The target is an MmcQ/YjbR family DNA-binding protein from Cellulomonas: MATWEDVAAAVTALPDTAEPTPRRWTAHGRGLVWERPLRRSDHEALGPDAWPGEIVCVRTPDLDAKDALLASAPDVWFTTPHFHGYPAVLARLERLDADEAAEVVTDGWLSLVPRRTARAWLDAHPEVAPG

The starting binder is a nanobody: QVQLQESGGGLVQAGGSLRLSCAASGTDIYLYTTGWYRQAPGKEREFVAAITWSGRTYYADSVKGRFTISRDNAKNTVYLQMNSLKPEDTAVYYCAVRDVFGGDGGRPTYWGQGTQVTVSS

The two are predicted to dock like this:
């Protein structure tokens, strides 16, 4: 569903971002979204659930946002003990919708950049169909 | 300070519908991700639905297709339309808002006081 090109496009649409190393993106110098292959300890923790495909890690605004993603689509979003208590979530890239990837990356970005930057961006990108 | 007022709970027969409302004051609701959570007696609080600043929605698997979250920015209110209710949906439902701006030390989650939903067989 989503590709690394979709992830890159989502980040480049946002100001104050960079890709200091391939498939690792920052917002205001802080980690935003990155390729995160499973390590040995992750395989031990996940067992048969270990995803053999591409894995992207995305910074979430907080732990509640992380939990909401995990609850909403557990076949897409997951976590490991390594990430316990850390506001980032993993996705099975091939199962992630490209529009959802852009939304989640943007949510993370809003939480990482200065408030003035985030507010200006929000004011320029209002909700499409406010009720 | 952000204040949340929940309403719309009550007793309903299985298969029925309710609409919950979460009216916000002290801020503009679109600057927050708004979620609905529920807690049945003896169970942990669980995620039900959320709506983000852009209007994108997320649902727990157990409510997909039956529940719809929406937002009215002019009324500063988030709604949860609950259709095809089942006895397992019985819980206290809480709305919560989280600031989209997390950077410098984060923002607290603001919770409503909850509204009881009871679905009879």
């Amino acid at each position: 569903m989503a590709t690394w090109e979709d992830v890159a496009a989502a980040v480049t649409a946002l100001p104050d971002t960079a890709e200091p190393t391939p498939r690792r993106w920052t917002a205001h110098g802080r980690g935003l979204v990155w390729e995160r292959p499973l390590r040995r300890s992750d395989h031990e923790a996940l067992g048969p659930d270990a995803w053999p495909g591409e894995i992207v890690c995305v910074r979430t605004p907080d732990l509640d946002a992380k939990d909401a993603l995990l609850a909403s689509a557990p076949d897409v979003w997951f976590t490991t003990p390594h990430f316990h208590g850390y506001p980032a979530v993993l996705a099975r890239l091939e199962r992630l919708d490209a529009d959802e990837a852009a939304e989640v990356v943007t949510d993370g970005w809003l939480s990482l950049v200065p408030r003035r930057t985030a507010r200006a961006w929000l004011d320029a990108h209002p909700e499409v169909a406010p009720g | 300070q952000v204040q949340l007022q929940e309403s719309g709970g009550g007793l309903v027969q299985a298969g029925g519908s309710l609409r919950l409302s979460c009216a916000a004051s002290g801020t503009d609701i679109y600057l927050y991700t708004t979620g609905w959570y529920r807690q049945a007696p003896g169970k942990e609080r669980e995620f039900v639905a959320a709506i983000t600043w852009s209007g994108r929605t997320y649902y727990a698997d157990s409510v997909k297709g039956r529940f719809t979250i929406s937002r009215d920015n002019a009324k500063n209110t988030v709604y949860l339309q609950m259709n095809s209710l089942k006895p397992e949906d019985t819980a206290v439902y809480y709305c919560a808002v989280r600031d989209v701006f997390g950077g410098d030390g984060g923002r607290p989650t603001y919770w409503g006081q909850g509204t009881q939903v009871t679905v009879s067989s």

Residues are numbered sequentially along each chain, not by an antibody scheme. Every structure and every effect on binding described here is a computed prediction, not a measurement.

The site is mostly helical. In the starting model, the binder's CDR2 faces an acidic patch formed by target D97, E100, E103 and D107, and its W53 rests on target T106, L110, W121 and L122. Binder F47 and Y58 cover target A68, L69, A71 and S72. CDR3 reaches both target D64 and the helix carrying target R115 and R119. Each step mutates the incumbent, the best design so far.

Step 1 makes R56T and R98I in the starting design. Binder R56, in CDR2, forms a salt bridge with target D97 and lies against E100 and E103, while binder R98, in CDR3, touches target D64. The pair is predicted to weaken binding and is dropped. The variant cannot be placed reliably, so its contacts are unknown, but removing two positive charges from an acidic surface is a plausible cost.

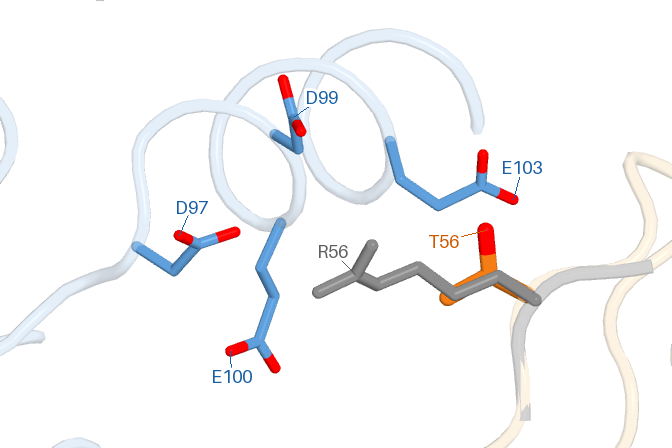
R56T laid onto the earlier pose near target D97, D99, E100 and E103, with the old side chain gray, the new one orange and target residues blue. The close-ups each come from a single predicted structure, whose polar contacts are dashed; the discussion ignores those that don't recur across predictions.

Step 2 combines R56Y, at the same acidic patch, with F101D in CDR3, where the phenylalanine lies against target R115, A118, R119 and L122. The change is expected to hurt, and the incumbent stands. No dependable pose emerges. Tyrosine cannot form a salt bridge and aspartate offers little nonpolar surface, so either mutation could be responsible.

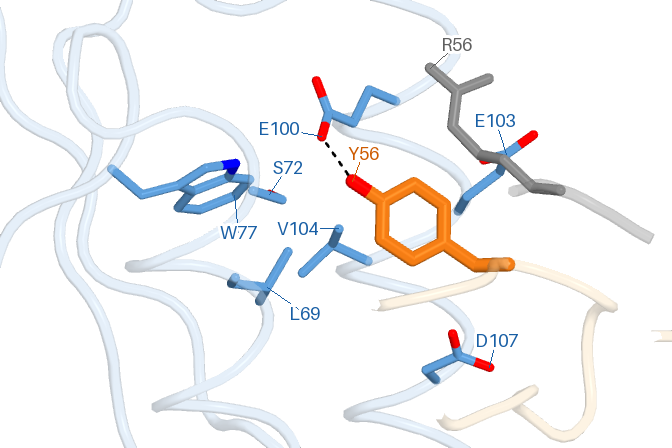
R56Y, with target residues including E100, E103 and D107.

Step 3 pairs R98N with V100F in CDR3. The arginine contacts target D64, and the valine only grazes target L110, S111 and L122. By the model, this variant is less likely to bind, and it is set aside. Its placement is uncertain, leaving lost charge and added bulk as possible explanations.

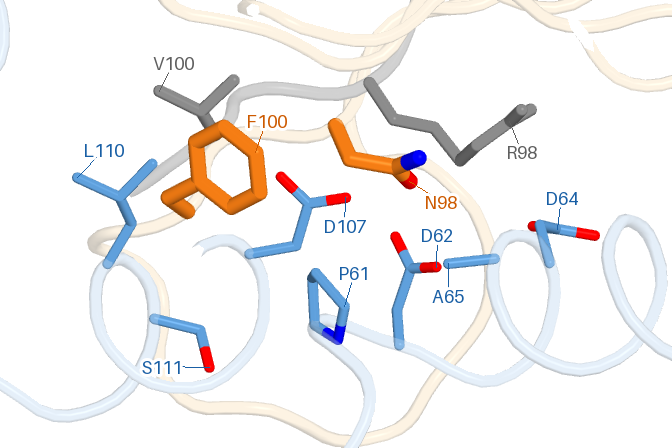
V100F and R98N, with target residues including D64, L110 and S111.

Step 4 introduces S54R in CDR2 and F101L in CDR3. The serine hydrogen-bonds to target E103, and the phenylalanine covers target R115, A118, R119 and L122. Together they are predicted to strengthen binding greatly, and both are carried forward. R54 lies along target E103, L101 retains target A118, R119 and L122, and binder R98 no longer rests on target D64. An extra positive charge probably suits the acidic patch, and leucine may fit the helix better, but their shares cannot be separated here.

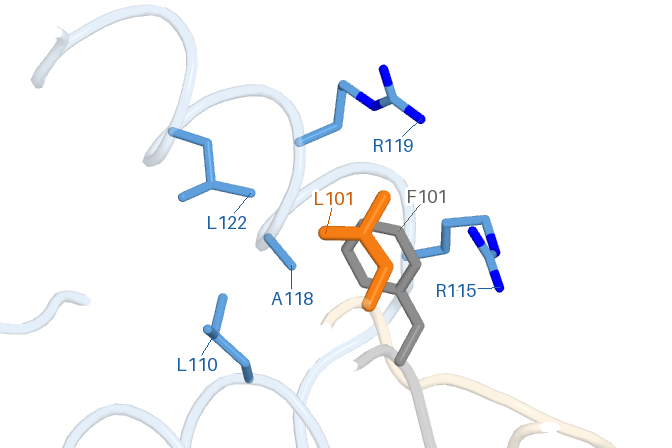
F101L beside target L110, R115, A118, R119 and L122.

Step 5 tests R56K and R107N. In the new incumbent, R56 forms salt bridges with target D97 and E103 and touches E100, while R107 in CDR3 meets target S111. The mutations are expected to hurt badly and are discarded. There is no trustworthy pose to inspect. Lysine preserves the charge at 56, which suggests that arginine's shape there, the side chain at 107, or both matter.

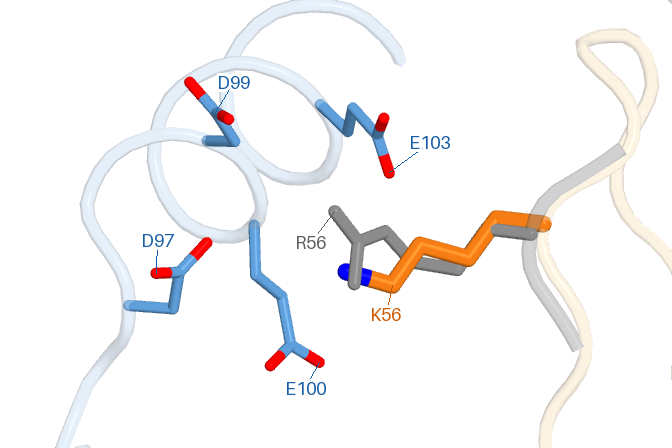
R56K beside target D97, D99, E100 and E103.

Step 6 again places R56K at the acidic patch, now with R107H at the contact with target S111. This variant is far less likely to bind, by the model, and is not kept. Its contacts are unresolved. Histidine, like asparagine, is largely uncharged, so the ambiguity between the two positions remains.

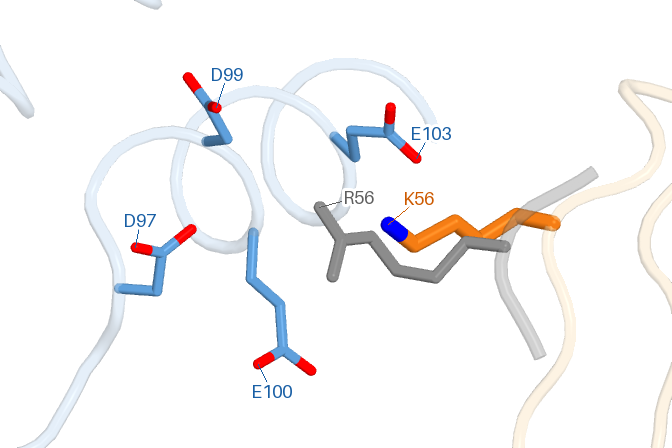
R56K and the acidic target residues D97, D99, E100 and E103.

Step 7 makes Y30R in CDR1, where the tyrosine brushes target P130, and R56Y, replacing the partner of target D97 and E103. Binding is predicted to weaken sharply, and the incumbent stays. R30 finds no lasting contact, and Y56 lies against target D99, E100 and E103 without salt bridges. Binder Y58 loses a hydrogen bond to target E100. These losses apparently outweigh a new salt bridge from binder R54 to target E103 and new hydrogen bonds from binder N73 to the backbone of target P130 and G131.

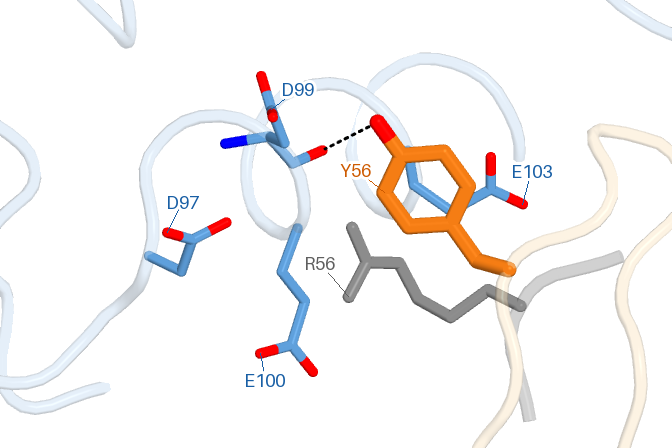
R56Y beside target D97, D99, E100 and E103.

Step 8 changes adjacent CDR3 residues with L101D and G102Y. The leucine sits on target A118, R119 and L122, and the glycine just reaches target R115. The pair is expected to hurt considerably and is dropped. The model settles on no clear arrangement. Losing leucine's nonpolar contact or restricting the loop at the glycine could each contribute.

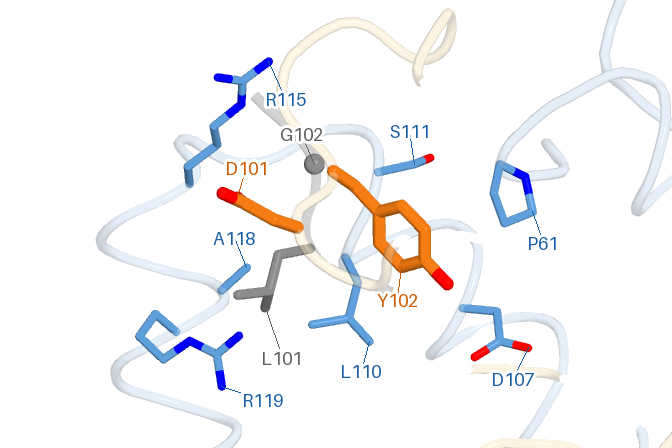
L101D and G102Y, with target residues including L110, R115, A118 and R119.

Step 9 joins R56K, opposite target D97 and E103, to G102K, at the edge of target R115. By the model, binding becomes much less likely, so neither is retained. No reliable contacts are available. All three variants with lysine at 56 fare poorly, hinting that arginine's broad hydrogen-bonding group matters, although a lysine at 102 might also repel target R115.

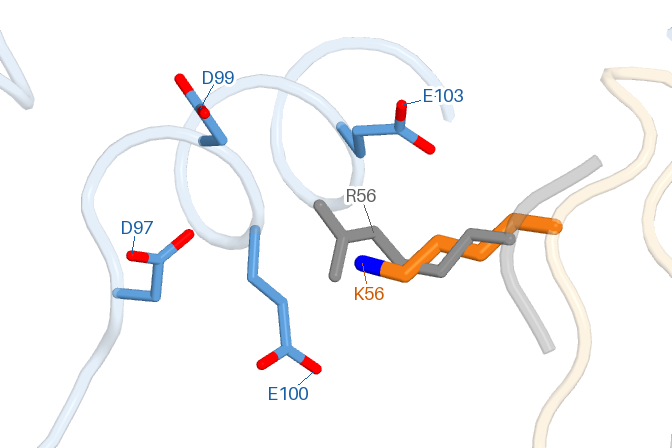
R56K with target D97, D99, E100 and E103 around it.

Step 10 applies R98F and G102M. In the incumbent, R98 forms a salt bridge with target D62, and G102 lightly touches target R115. The mutations are predicted to weaken binding greatly and are rejected. The pose is uncertain, but phenylalanine cannot replace the ion pair, and methionine may crowd the loop.

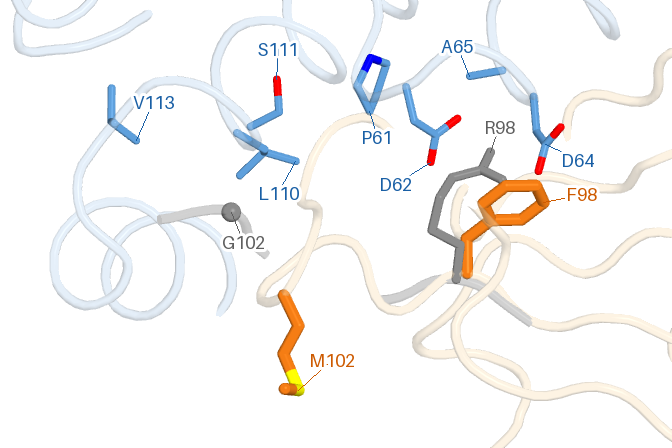
R98F and G102M, with target residues including P61, D62 and D64.

Step 11 makes R54E, where the arginine lies along target E103, and G103H, where a CDR3 glycine skims target S111 and R115. This is expected to hurt severely, and the incumbent is unchanged. The variant has no well-defined placement. Repulsion between the new glutamate and the acidic patch is a reasonable guess, though the histidine may contribute.

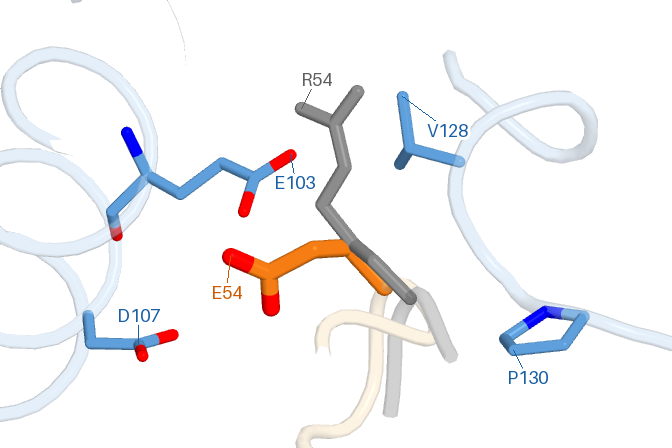
R54E beside target E103, D107, V128 and P130.

Step 12 combines the reversion R54S with V100I. The outgoing arginine contacts target E103, and the valine contacts target L110. The variant is less likely to bind, by the model, and is not adopted. S54 regains its hydrogen bond to target E103, and I100 touches target L122. Salt bridges also appear from binder R56 to target E100 and from binder R107 to target D107. These gains do not explain the decline, which may reflect the lost charge at 54.

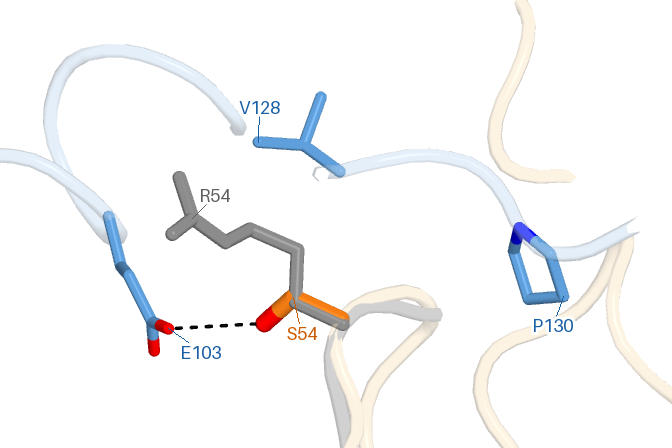
R54S beside target E103, V128 and P130.

Step 13 introduces R98S, replacing the partner of target D62, and G102L, next to target R115. Binding is predicted to weaken markedly, and both are discarded. The new contacts cannot be assigned. As in step 10, the cause could be the missing salt bridge, a bulky residue in place of glycine, or both.

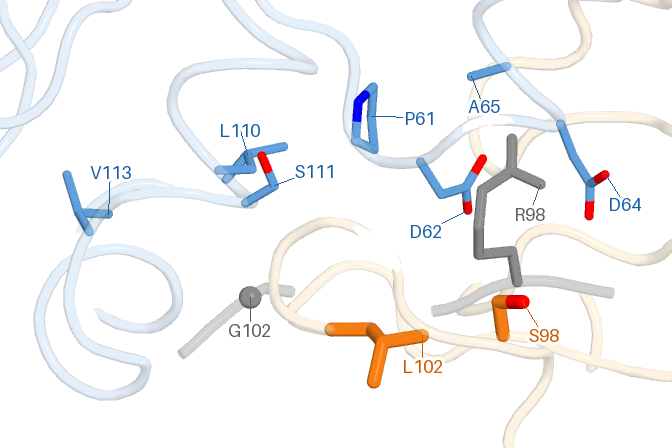
R98S and G102L, with target residues including D62, D64 and S111.

Step 14 makes Y30S and T34A in CDR1. The tyrosine has only a glancing contact with target P130, and the threonine has no consistent partner on the target. The pair is expected to help and enters the incumbent. Neither new residue steadily touches the target, while binder T52 loses its hydrogen bond to target E103 and binder L101 loses contact with target R119. The contacts do not account for the gain; smaller side chains may let the loops settle differently.

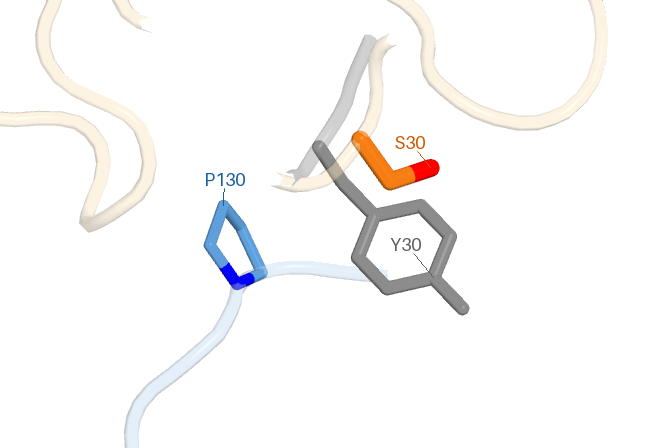
Y30S beside target P130.

Step 15 tests L101D and D104Q in CDR3. The leucine now rests on target R115, A118 and L122, and the aspartate at 104 has no stable target contact. By the model, the variant is far less likely to bind, and it is dropped. Yet D101 forms salt bridges with target R115 and R119, and Q104 makes a backbone hydrogen bond with target V113. Binder R107 leaves target P61 and approaches the like-charged target R115. That repulsion, or the cost of holding a carboxylate against target L122, may outweigh the new bonds.

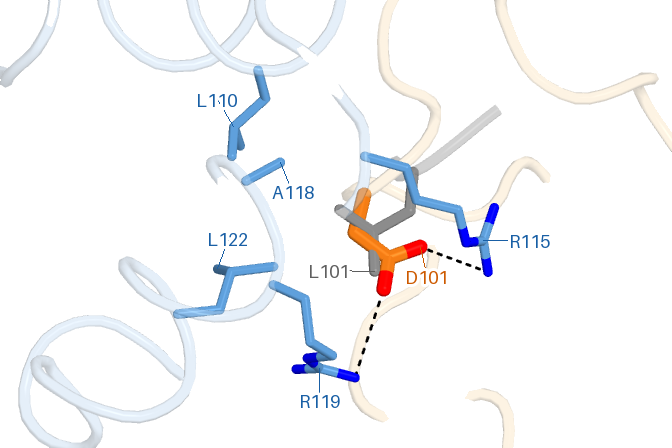
L101D beside target L110, R115, A118, R119 and L122.

Step 16 restores two starting residues through R54S and L101F. The arginine touches target E103 and V128, and the leucine touches target R115, A118 and L122. The reversal is predicted to weaken binding greatly, so the incumbent holds. S54 hydrogen-bonds to target E103, F101 adds target R119, and binder W53 gains target T106. These contacts do not explain the loss, but the result agrees with step 4 in favoring R54 and L101 as a pair.

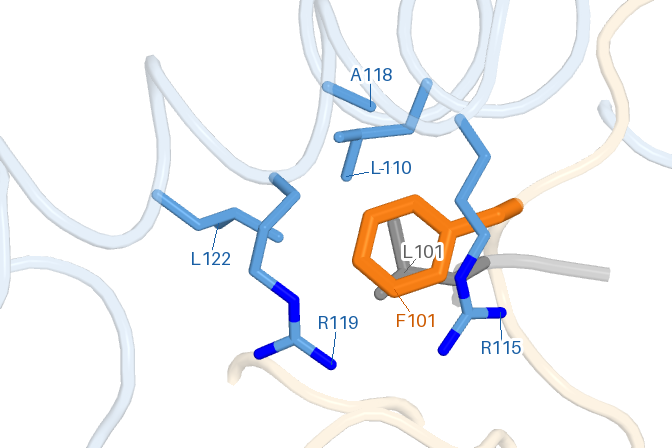
L101F beside target L110, R115, A118, R119 and L122.

Step 17 pairs T33D in CDR1 with G103S in CDR3, two positions without a persistent target contact in the incumbent. The mutations are expected to help, and both are kept. S103 grazes target R115, while D33 lies near the like-charged target D107, which would ordinarily be unfavorable. Binder R98 shifts from target D62 to D64, and binder R107 gains a salt bridge with target D62. The benefit may therefore come indirectly from rearranging CDR3, and neither mutation can be credited alone.

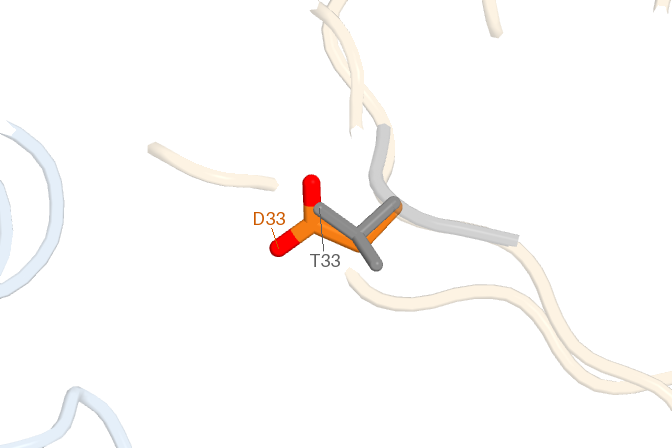
T33D, with no target residue close enough to be drawn.

The best design overall carries Y30S, T33D, T34A, S54R, F101L and G103S. It has a confidently modelled interface and is predicted to bind far better than the start. Its sequence is: QVQLQESGGGLVQAGGSLRLSCAASGTDISLYDAGWYRQAPGKEREFVAAITWRGRTYYADSVKGRFTISRDNAKNTVYLQMNSLKPEDTAVYYCAVRDVLGSDGGRPTYWGQGTQVTVSS

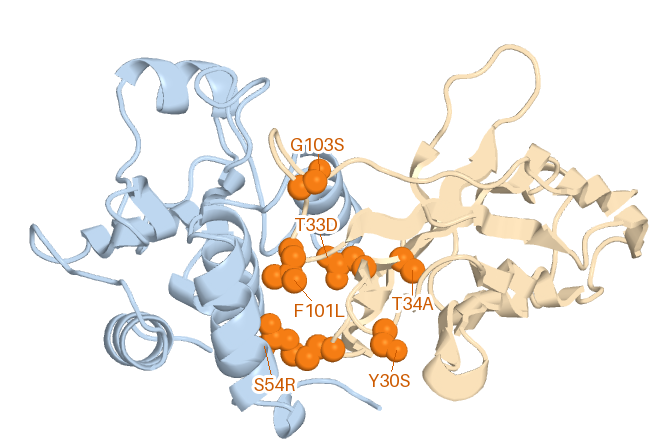
The whole final complex, with the target pale blue, the binder pale orange and side chains that differ from the start as orange spheres.

The predictions favor a binder that meets this target's acidic patches with arginines. In CDR2, R54 pairs with target D107 and R56 with target E103. In CDR3, R98 pairs with target D64 and R107 with target D62. They also favor leucine at binder position 101, in combination with R54, against target R115, A118, R119 and L122. Aromatic residues supply much of the remaining modelled interface, although none of these was varied: binder W53 on target L110 and L122, binder F47 on target A68 and A71, and binder Y58 on target L69 and S72. Small residues at binder positions 30 and 34 are favored together, as are D33 and S103.

The predictions disfavor replacing any of those arginines, even with lysine at 56, putting aspartate at 101 despite the nearby positive charges, and adding bulky side chains at 102 or 103. Because every mutation was tested alongside another, these preferences are firmest where they recur with different partners, as at binder positions 56, 98 and 102.